# Nanobody design against a Selenomonadaceae helix-hairpin-helix domain-containing protein

Target sequence: IRNHIINFVSRDAMNIKGIGEQNIKALIEAGYIKDIADIFVLKNHRDELIEKGIIGKEKNTDKVLAVIEESKNNEPQRLLTGFGISGIGKAAARELILHFGSIDALAEADLEAITEVRDIGEISSRAIYDYFRDKVNIDIINRLKAQGVNMVLEDTGIVSDILAGKTVVVTGTLPTLSRNDAKSLIEANGGKAAGSVSRKTDYVLAGEAAGSKLTKAQELGIPVIDEAEFLKMIGQ

Starting nanobody, numbered sequentially along the chain: QVQLVESGGGLVQAEGSLRLSCLVSGDSLSRYVAGWYRQAPGKQREFVARIYLAGNTYYADSVRGRFTISKDNSKKTLYLQMGSLQPEDTAVYYCRLWSYGSYWGQGTQVTVSS

Modelled complex:
Amino acid sequence: IRNHIINFVSRDAMNIKGIGEQNIKALIEAGYIKDIADIFVLKNHRDELIEKGIIGKEKNTDKVLAVIEESKNNEPQRLLTGFGISGIGKAAARELILHFGSIDALAEADLEAITEVRDIGEISSRAIYDYFRDKVNIDIINRLKAQGVNMVLEDTGIVSDILAGKTVVVTGTLPTLSRNDAKSLIEANGGKAAGSVSRKTDYVLAGEAAGSKLTKAQELGIPVIDEAEFLKMIGQ
Amino acid sequence: QVQLVESGGGLVQAEGSLRLSCLVSGDSLSRYVAGWYRQAPGKQREFVARIYLAGNTYYADSVRGRFTISKDNSKKTLYLQMGSLQPEDTAVYYCRLWSYGSYWGQGTQVTVSS
Repeated sequence: IRNHIINFVSRDAMNIKGIGEQNIKALIEAGYIKDIADIFVLKNHRDELIEKGIIGKEKNTDKVLAVIEESKNNEPQRLLTGFGISGIGKAAARELILHFGSIDALAEADLEAITEVRDIGEISSRAIYDYFRDKVNIDIINRLKAQGVNMVLEDTGIVSDILAGKTVVVTGTLPTLSRNDAKSLIEANGGKAAGSVSRKTDYVLAGEAAGSKLTKAQELGIPVIDEAEFLKMIGQ
Repeated sequence: QVQLVESGGGLVQAEGSLRLSCLVSGDSLSRYVAGWYRQAPGKQREFVARIYLAGNTYYADSVRGRFTISKDNSKKTLYLQMGSLQPEDTAVYYCRLWSYGSYWGQGTQVTVSS
């Protein structure tokens, strides 16, 4: 039980930071968690957890509870890794989820269908099949669903390809976007955000107090655009 | 290197039907989650439909019941059958393949007149 919960919160699974082995031991001993689904109802015990100091004081306890809530939006292969099925690590979980699209679809799959998944052997296929036919495990899954834990692989990443093949350097202080926001928008539209200006740079996105990068762009004849022009370029 | 080419777009009257195709070259279609996305003028690209390696499908709420995604792995072709088309379905439609990374087509225009 303890090892299953430690695996569930681990970096390769749900990556719930701020809750370590000692916290998990105390939560189990105090009767707050018996399985991985109980993690998502810890918020119902907030005041008791703070009073007993099981996770920490108020600030630290609230931080951990917030991380738990955010983890509900994790990709389902992280959740599958967290189930601790024998032979099913991060890579295998990814392959299974790519193949079936959701925890539910995997749970409904017959043994033959599971065995057809790339790099899933006969022993691992049996372990997966048996896992989803065990009433205890099905109860845990249903309770996770009731808490809103994501079980479906949805698309992530590139929003468009308007900037495909383009390298953009951000410099200076933009009116509304942070530097990180601008980099994220460049990448989401298929572009490459670079840290330095070179002959391969297609645009310099310049804000106020732009320094040597703006000067270098001017020396190399690289187009300089402001935030309004950038947003118009990507259709925002 | 994987390349995706959409076809089948065009002008169609409201309540009409259209079938989009996406031809995949450079790899097997069967290795990827495949999907259709669309981008209307002045809007962000949005999800339309996807099909997973096992063949099960998901749809955006706005198209569920009207659109059908399918694929033919032997022909390396992804399809989108669009029925009961409305002016709000007007957009450039893109196919996408993904697994660890992703590939996009260049898009095909669909215009639905009233």

All structures and effects on binding were predicted, not measured.

## Y52H and N56L

Applied to the starting binder, Y52H and N56L were predicted to be detrimental to binding. In CDR2, Tyr52 had rested against target Phe100, Gly101 and Leu153 and hydrogen-bonded to the Leu153 backbone, while Asn56 had bonded to the Phe100 backbone. Histidine has less reach than tyrosine, and leucine's side chain cannot hydrogen-bond, but the mutant had no reliable pose in which to check either explanation.

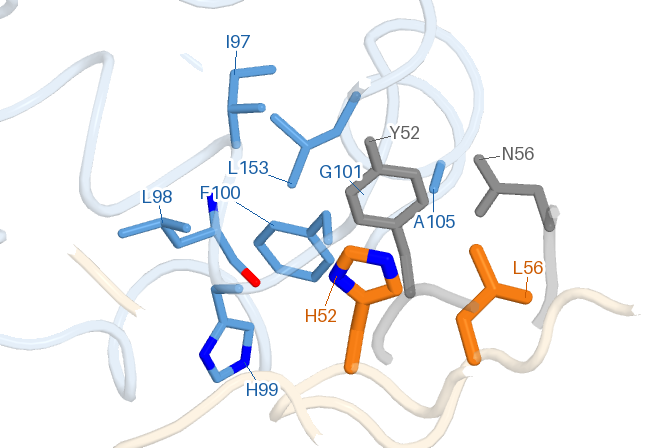
Y52H and N56L near target Phe100, Gly101 and Leu153, with old side chains gray, new ones orange and target residues blue. Only one of the repeated predictions is pictured each time, with dashes for its possible hydrogen bonds; the description keeps to bonds found in a majority of the models.

## Y52T

Relative to the starting design, Y52T seemed to disfavor complex formation. Its placement on the target was uncertain. Threonine keeps a hydroxyl, but is probably too short to reach the target's Leu153 backbone or cover the surface that the ring had.

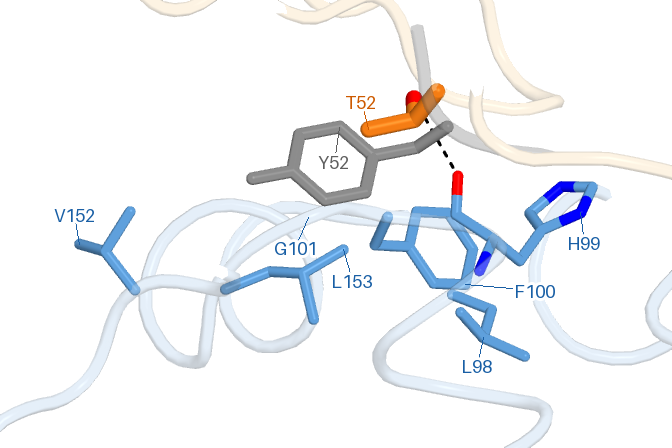
Y52T beside target Phe100, Gly101 and Leu153.

## A54H and W98Y

Together, A54H and W98Y were expected to hurt binding. Ala54 in CDR2 had touched target His99 and Phe100, with a backbone-to-backbone hydrogen bond to His99, and Trp98 in CDR3 had lain against target Asp155. With no dependable model of the complex, neither the bulkier histidine nor the smaller aromatic could be singled out.

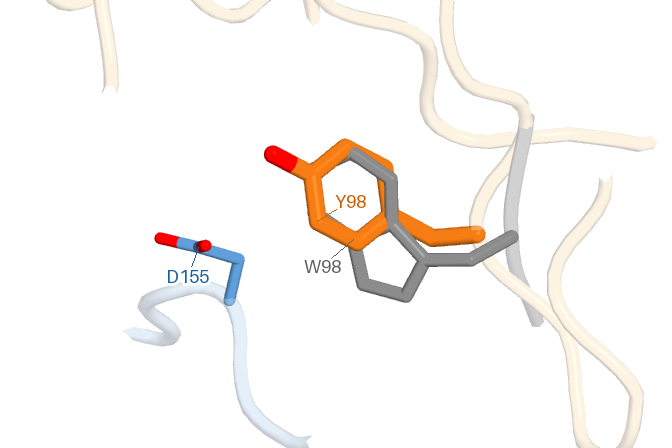
W98Y near target Asp155, overlaid on the earlier pose.

## Y58V and Y100S

The prediction for Y58V with Y100S was essentially no change in binding. Position 58 in CDR2 made no lasting contact before or after. In CDR3, Tyr100 had packed against target Arg94 and hydrogen-bonded to Glu95, whereas serine only grazed Arg94, suggesting that the ring was dispensable. The starting design was kept.

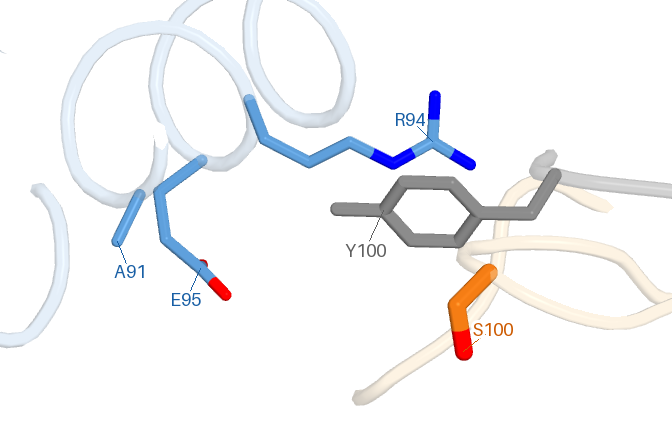
Y100S near target Arg94 and Glu95.

## Y52G and Y100I

The mutant carrying Y52G and Y100I was predicted to bind less well, and its pose was unresolved. Glycine removed the side chain that had covered target Phe100, Gly101 and Leu153, and isoleucine could not replace the hydrogen bond to Glu95. The earlier mutants made position 52 the likelier cause.

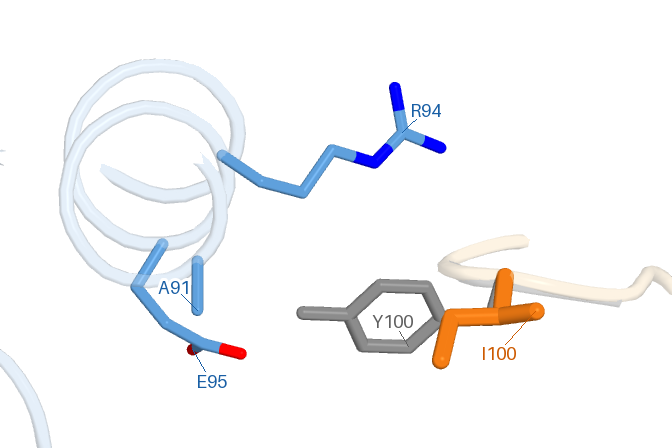
Y100I near target Arg94 and Glu95, overlaid on the earlier pose.

## Y58F and Y100E

Applied together, Y58F and Y100E were predicted to benefit binding. Phe58 now brushed target Glu154, while Glu100 gave up tyrosine's contacts and only lightly touched target Arg94. An acid near that arginine may have been electrostatically favorable, although such faint contacts explained little. Both changes were carried forward as the best design so far.

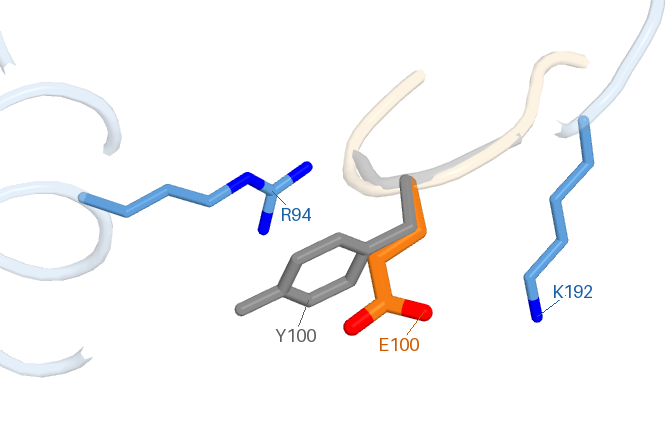
Y100E near target Arg94 and Lys192, with the old binder overlaid on the new pose.

## F58I and G101P

Relative to the best design so far, F58I with G101P seemed to strongly disfavor complex formation. Binder Phe58 had just reached target Glu154, and binder Gly101 had no stable contact. Proline may have distorted CDR3 by restricting its backbone, but no trustworthy pose emerged to separate this from the loss of the ring.

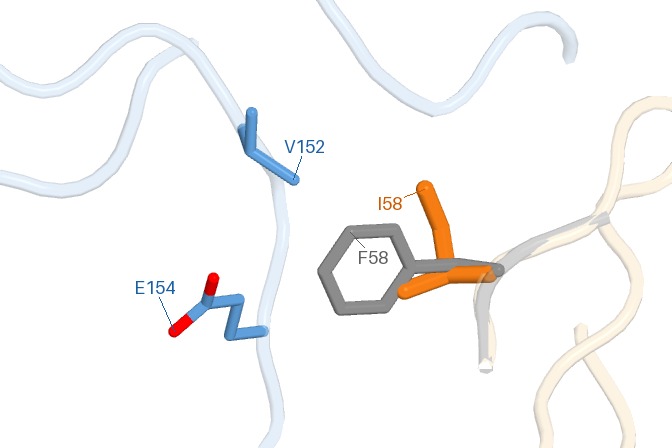
F58I near target Val152 and Glu154, overlaid on the earlier pose.

## Y52N and E100W

The pair Y52N and E100W was expected to hurt binding badly. The model could not place this mutant with confidence. Asparagine offered little surface to replace tyrosine against target Phe100 and Leu153, and tryptophan exchanged the negative charge near target Arg94 for bulk. Either could have contributed.

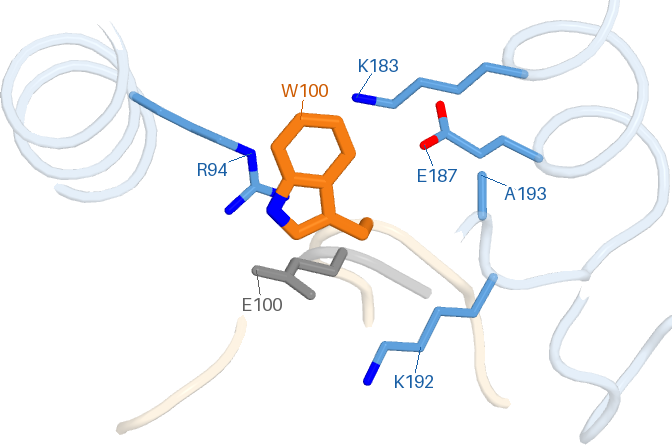
E100W near target Arg94, Glu187 and Lys192, overlaid on the earlier pose.

## R50K and Y52M

For R50K with Y52M, the prediction was a large loss of binding. Arg50 in CDR2 had hydrogen-bonded to the target's Leu153 backbone, packed against Glu154 and formed a salt bridge with Asp155. Lysine keeps the charge but lacks arginine's broad hydrogen-bonding group, and methionine lacks tyrosine's hydroxyl. No convincing pose was found.

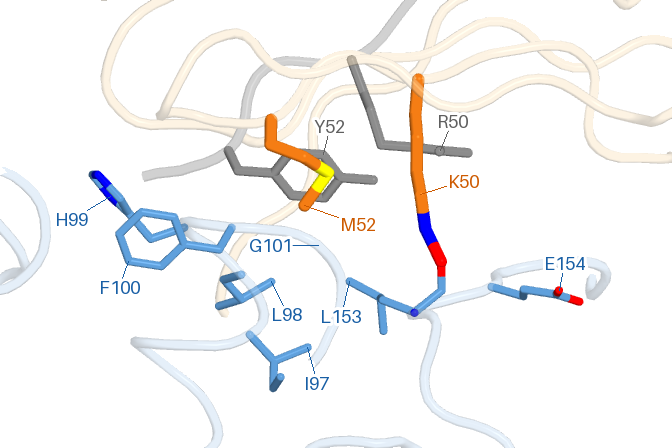
R50K and Y52M near target Phe100, Leu153 and Glu154.

## Y52M

The mutant with Y52M alone was predicted to bind more weakly. Methionine packed against target Leu98, Phe100 and Gly101 but lost Leu153 and its hydrogen bond. Binder Phe58 gained contacts with target Gly101 and Val152, yet the Arg50 salt bridge to target Asp155 and the Leu53 backbone bond to target His99 disappeared. Hydrophobic packing apparently could not replace tyrosine, and the steeper loss of the double mutant suggested that R50K had added harm.

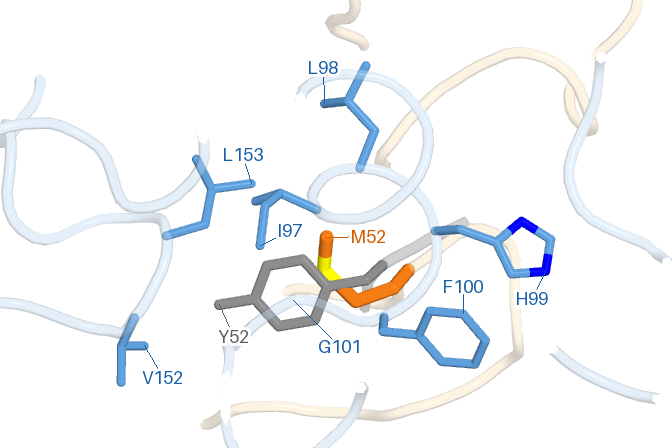
Y52M among target Leu98, Phe100, Gly101 and Leu153.

## V33S and E100V

Applied to the best design so far, V33S and E100V were predicted to be highly detrimental to binding. Val33 in CDR1 had made a hydrophobic contact with target Leu98, for which serine is poorly suited, and valine at 100 removed the acid near target Arg94. The pose was unreliable, so the cause remained open.

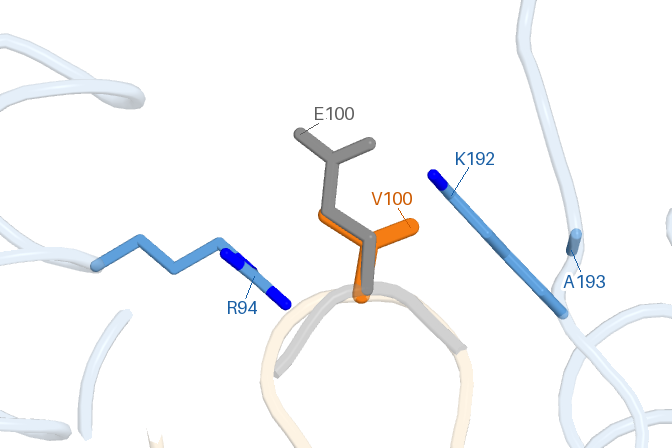
E100V near target Arg94 and Lys192, overlaid on the earlier pose.

## Y52D and L53I

Compared with the best design so far, Y52D and L53I seemed to greatly disfavor complex formation, leaving no credible pose. Aspartate brought a charge to the largely nonpolar patch around target Phe100 and Leu153. Leu53 had packed against target His99 and bonded to it backbone to backbone, an arrangement that isoleucine's earlier branching might have disturbed.

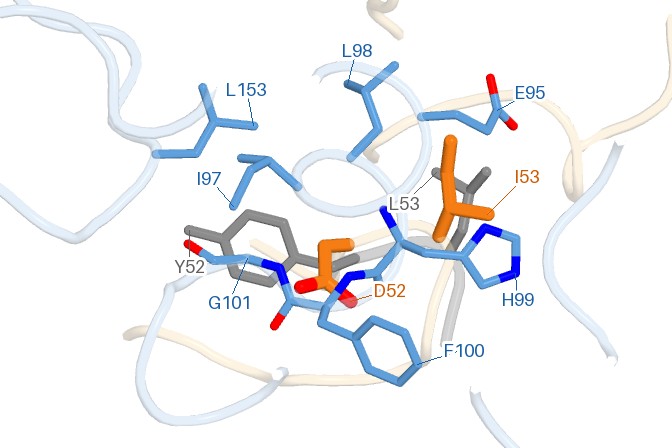
Y52D and L53I near target His99, Phe100 and Leu153, overlaid on the earlier pose.

## R31P and G101R

Together, R31P and G101R seemed not to matter for predicted binding. Proline removed the CDR1 positive charge that had sat close to target Arg118, with no evident benefit from relieving that repulsion. Neither new residue held a contact with the target, and neither was kept.

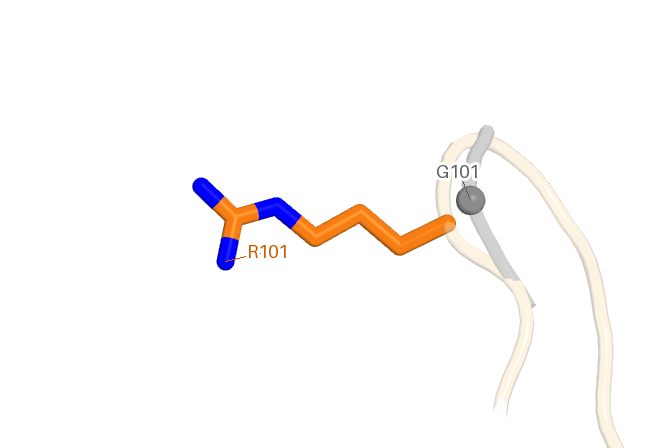
G101R, with the old binder overlaid on the new pose and no target residue close enough to draw.

## A54L and S102N

The prediction for A54L with S102N was little or no change in binding. Leucine preserved alanine's contacts with target His99 and Phe100, and CDR3 position 102 stayed out of contact. Binder Gln44, Asn56 and Trp98 gained packing on target Gln236, Phe100 and Glu154, respectively, while Val33 left target Leu98 and Leu53 lost its backbone bond to target His99. These shifts may have canceled out, and the changes were dropped.

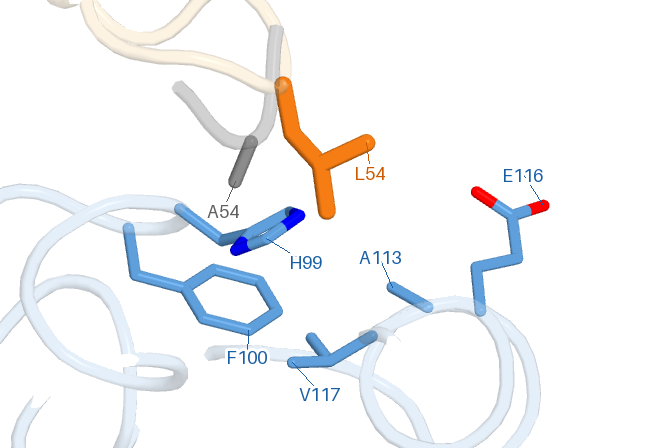
A54L near target His99, Phe100 and Val117.

## R31F and E100P

The mutant carrying R31F and E100P was predicted to bind far less well, and could not be positioned reliably. Arg31, near target Arg118, had already looked replaceable, though not necessarily by a large ring. Proline at 100 both removed the acid near target Arg94 and constrained CDR3, making it a plausible but unproven cause.

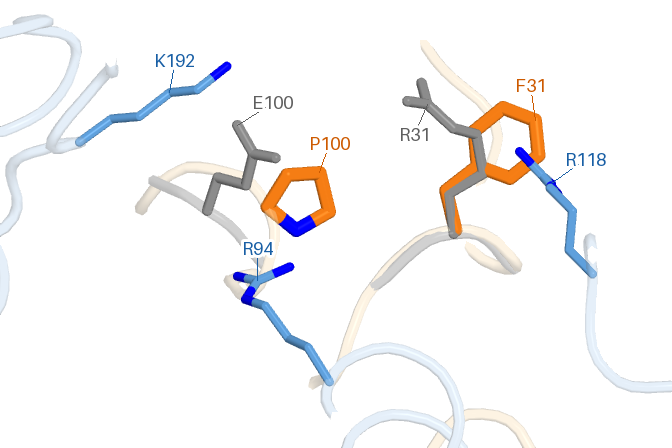
R31F and E100P near target Arg118, Arg94 and Lys192, overlaid on the earlier pose.

## F58W and R96Y

Applied to the best design so far, F58W and R96Y were predicted to be beneficial for binding. Where phenylalanine had skimmed target Glu154, the larger tryptophan packed against hydrophobic Val152. In CDR3, Tyr96 traded arginine's salt bridge with target Asp155 for packing on the same residue, and Val33 lost touch with target Leu98. The added aromatic surface may have outweighed those losses, though neither change was tested alone. Both were carried forward.

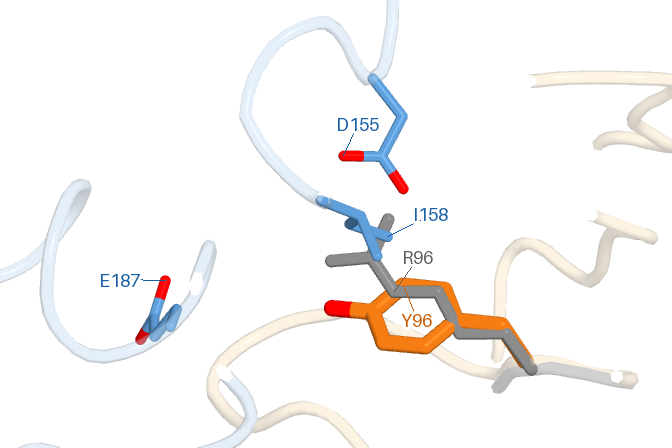
R96Y near target Asp155 and Ile158.

## A54G

Relative to the best design so far, A54G seemed to strongly favor complex formation. Glycine kept the backbone bond to target His99 but shed alanine's packing on His99 and Phe100, and the pose shifted. Binder Asn56 regained its bond to the target's Phe100 backbone, while Trp98 and Ser99 gained packing on target Glu154 and Leu98, respectively. Binder Leu53 stopped packing on target His99, and Trp104 on target Ile158.

Since leucine had been tolerated at 54, simple crowding was an unlikely explanation. Glycine's backbone freedom may instead have let CDR2 settle differently. The change was kept.

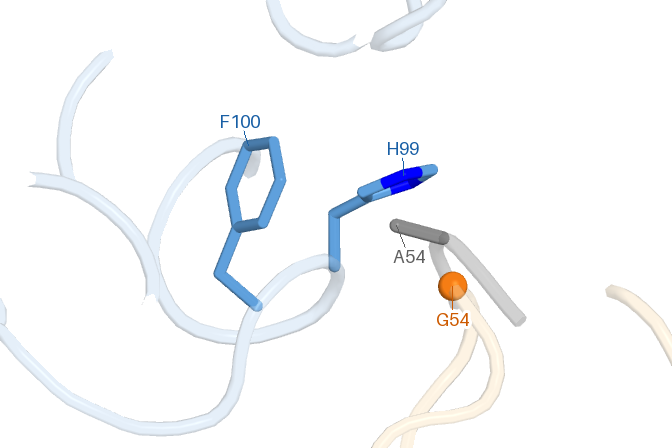
A54G beside target His99 and Phe100.

## The resulting design

The best design overall carried A54G, Y58W, R96Y and Y100E, and was predicted to bind far better than the start, with a confidently modeled interface.

Final sequence: QVQLVESGGGLVQAEGSLRLSCLVSGDSLSRYVAGWYRQAPGKQREFVARIYLGGNTWYADSVRGRFTISKDNSKKTLYLQMGSLQPEDTAVYYCYLWSEGSYWGQGTQVTVSS

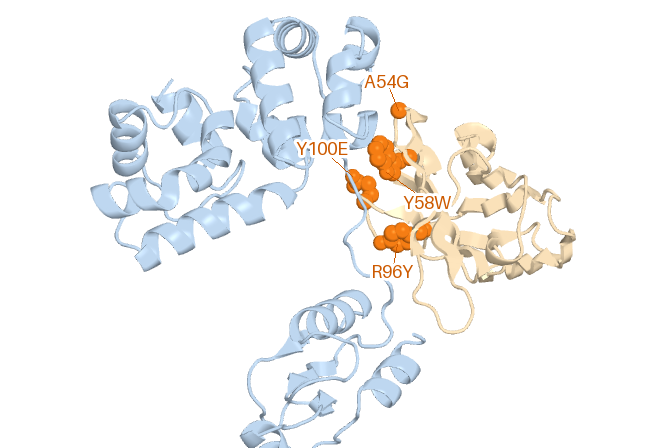
The final complex, with the target pale blue, the binder pale orange and side chains that differ from the start as orange spheres.

## What this target wants

The predictions favored a CDR2 that hydrogen-bonded to the target's backbone: Tyr52 to Leu153, Leu53 to Leu98, Gly54 to His99 and Asn56 to Phe100. The clearest preferences were glycine at 54 and tyrosine at 52, whose ring also covered target Phe100, Gly101 and Leu153.

Along the target's Val152 to Asp155 loop, the models favored large side chains, mostly aromatic: Trp58 on Val152, Arg50 on Glu154, Tyr96 on Asp155 and Trp98 across Leu153 to Asp155. Binder Ser99 bonded through its backbone to target Arg94, and Glu100 finally formed a salt bridge with it, supporting an acid there. From the framework, Tyr37 hydrogen-bonded to target Asp155 and Gln39 to the Gly235 backbone, while Trp104 packed on Val159.

Above all, the predictions argued against replacing binder Tyr52, since every mutant that did so fared worse. They also discouraged lysine at 50 and, less certainly because the changes came in pairs, proline at 100 or 101 and hydrophobic replacements for Glu100.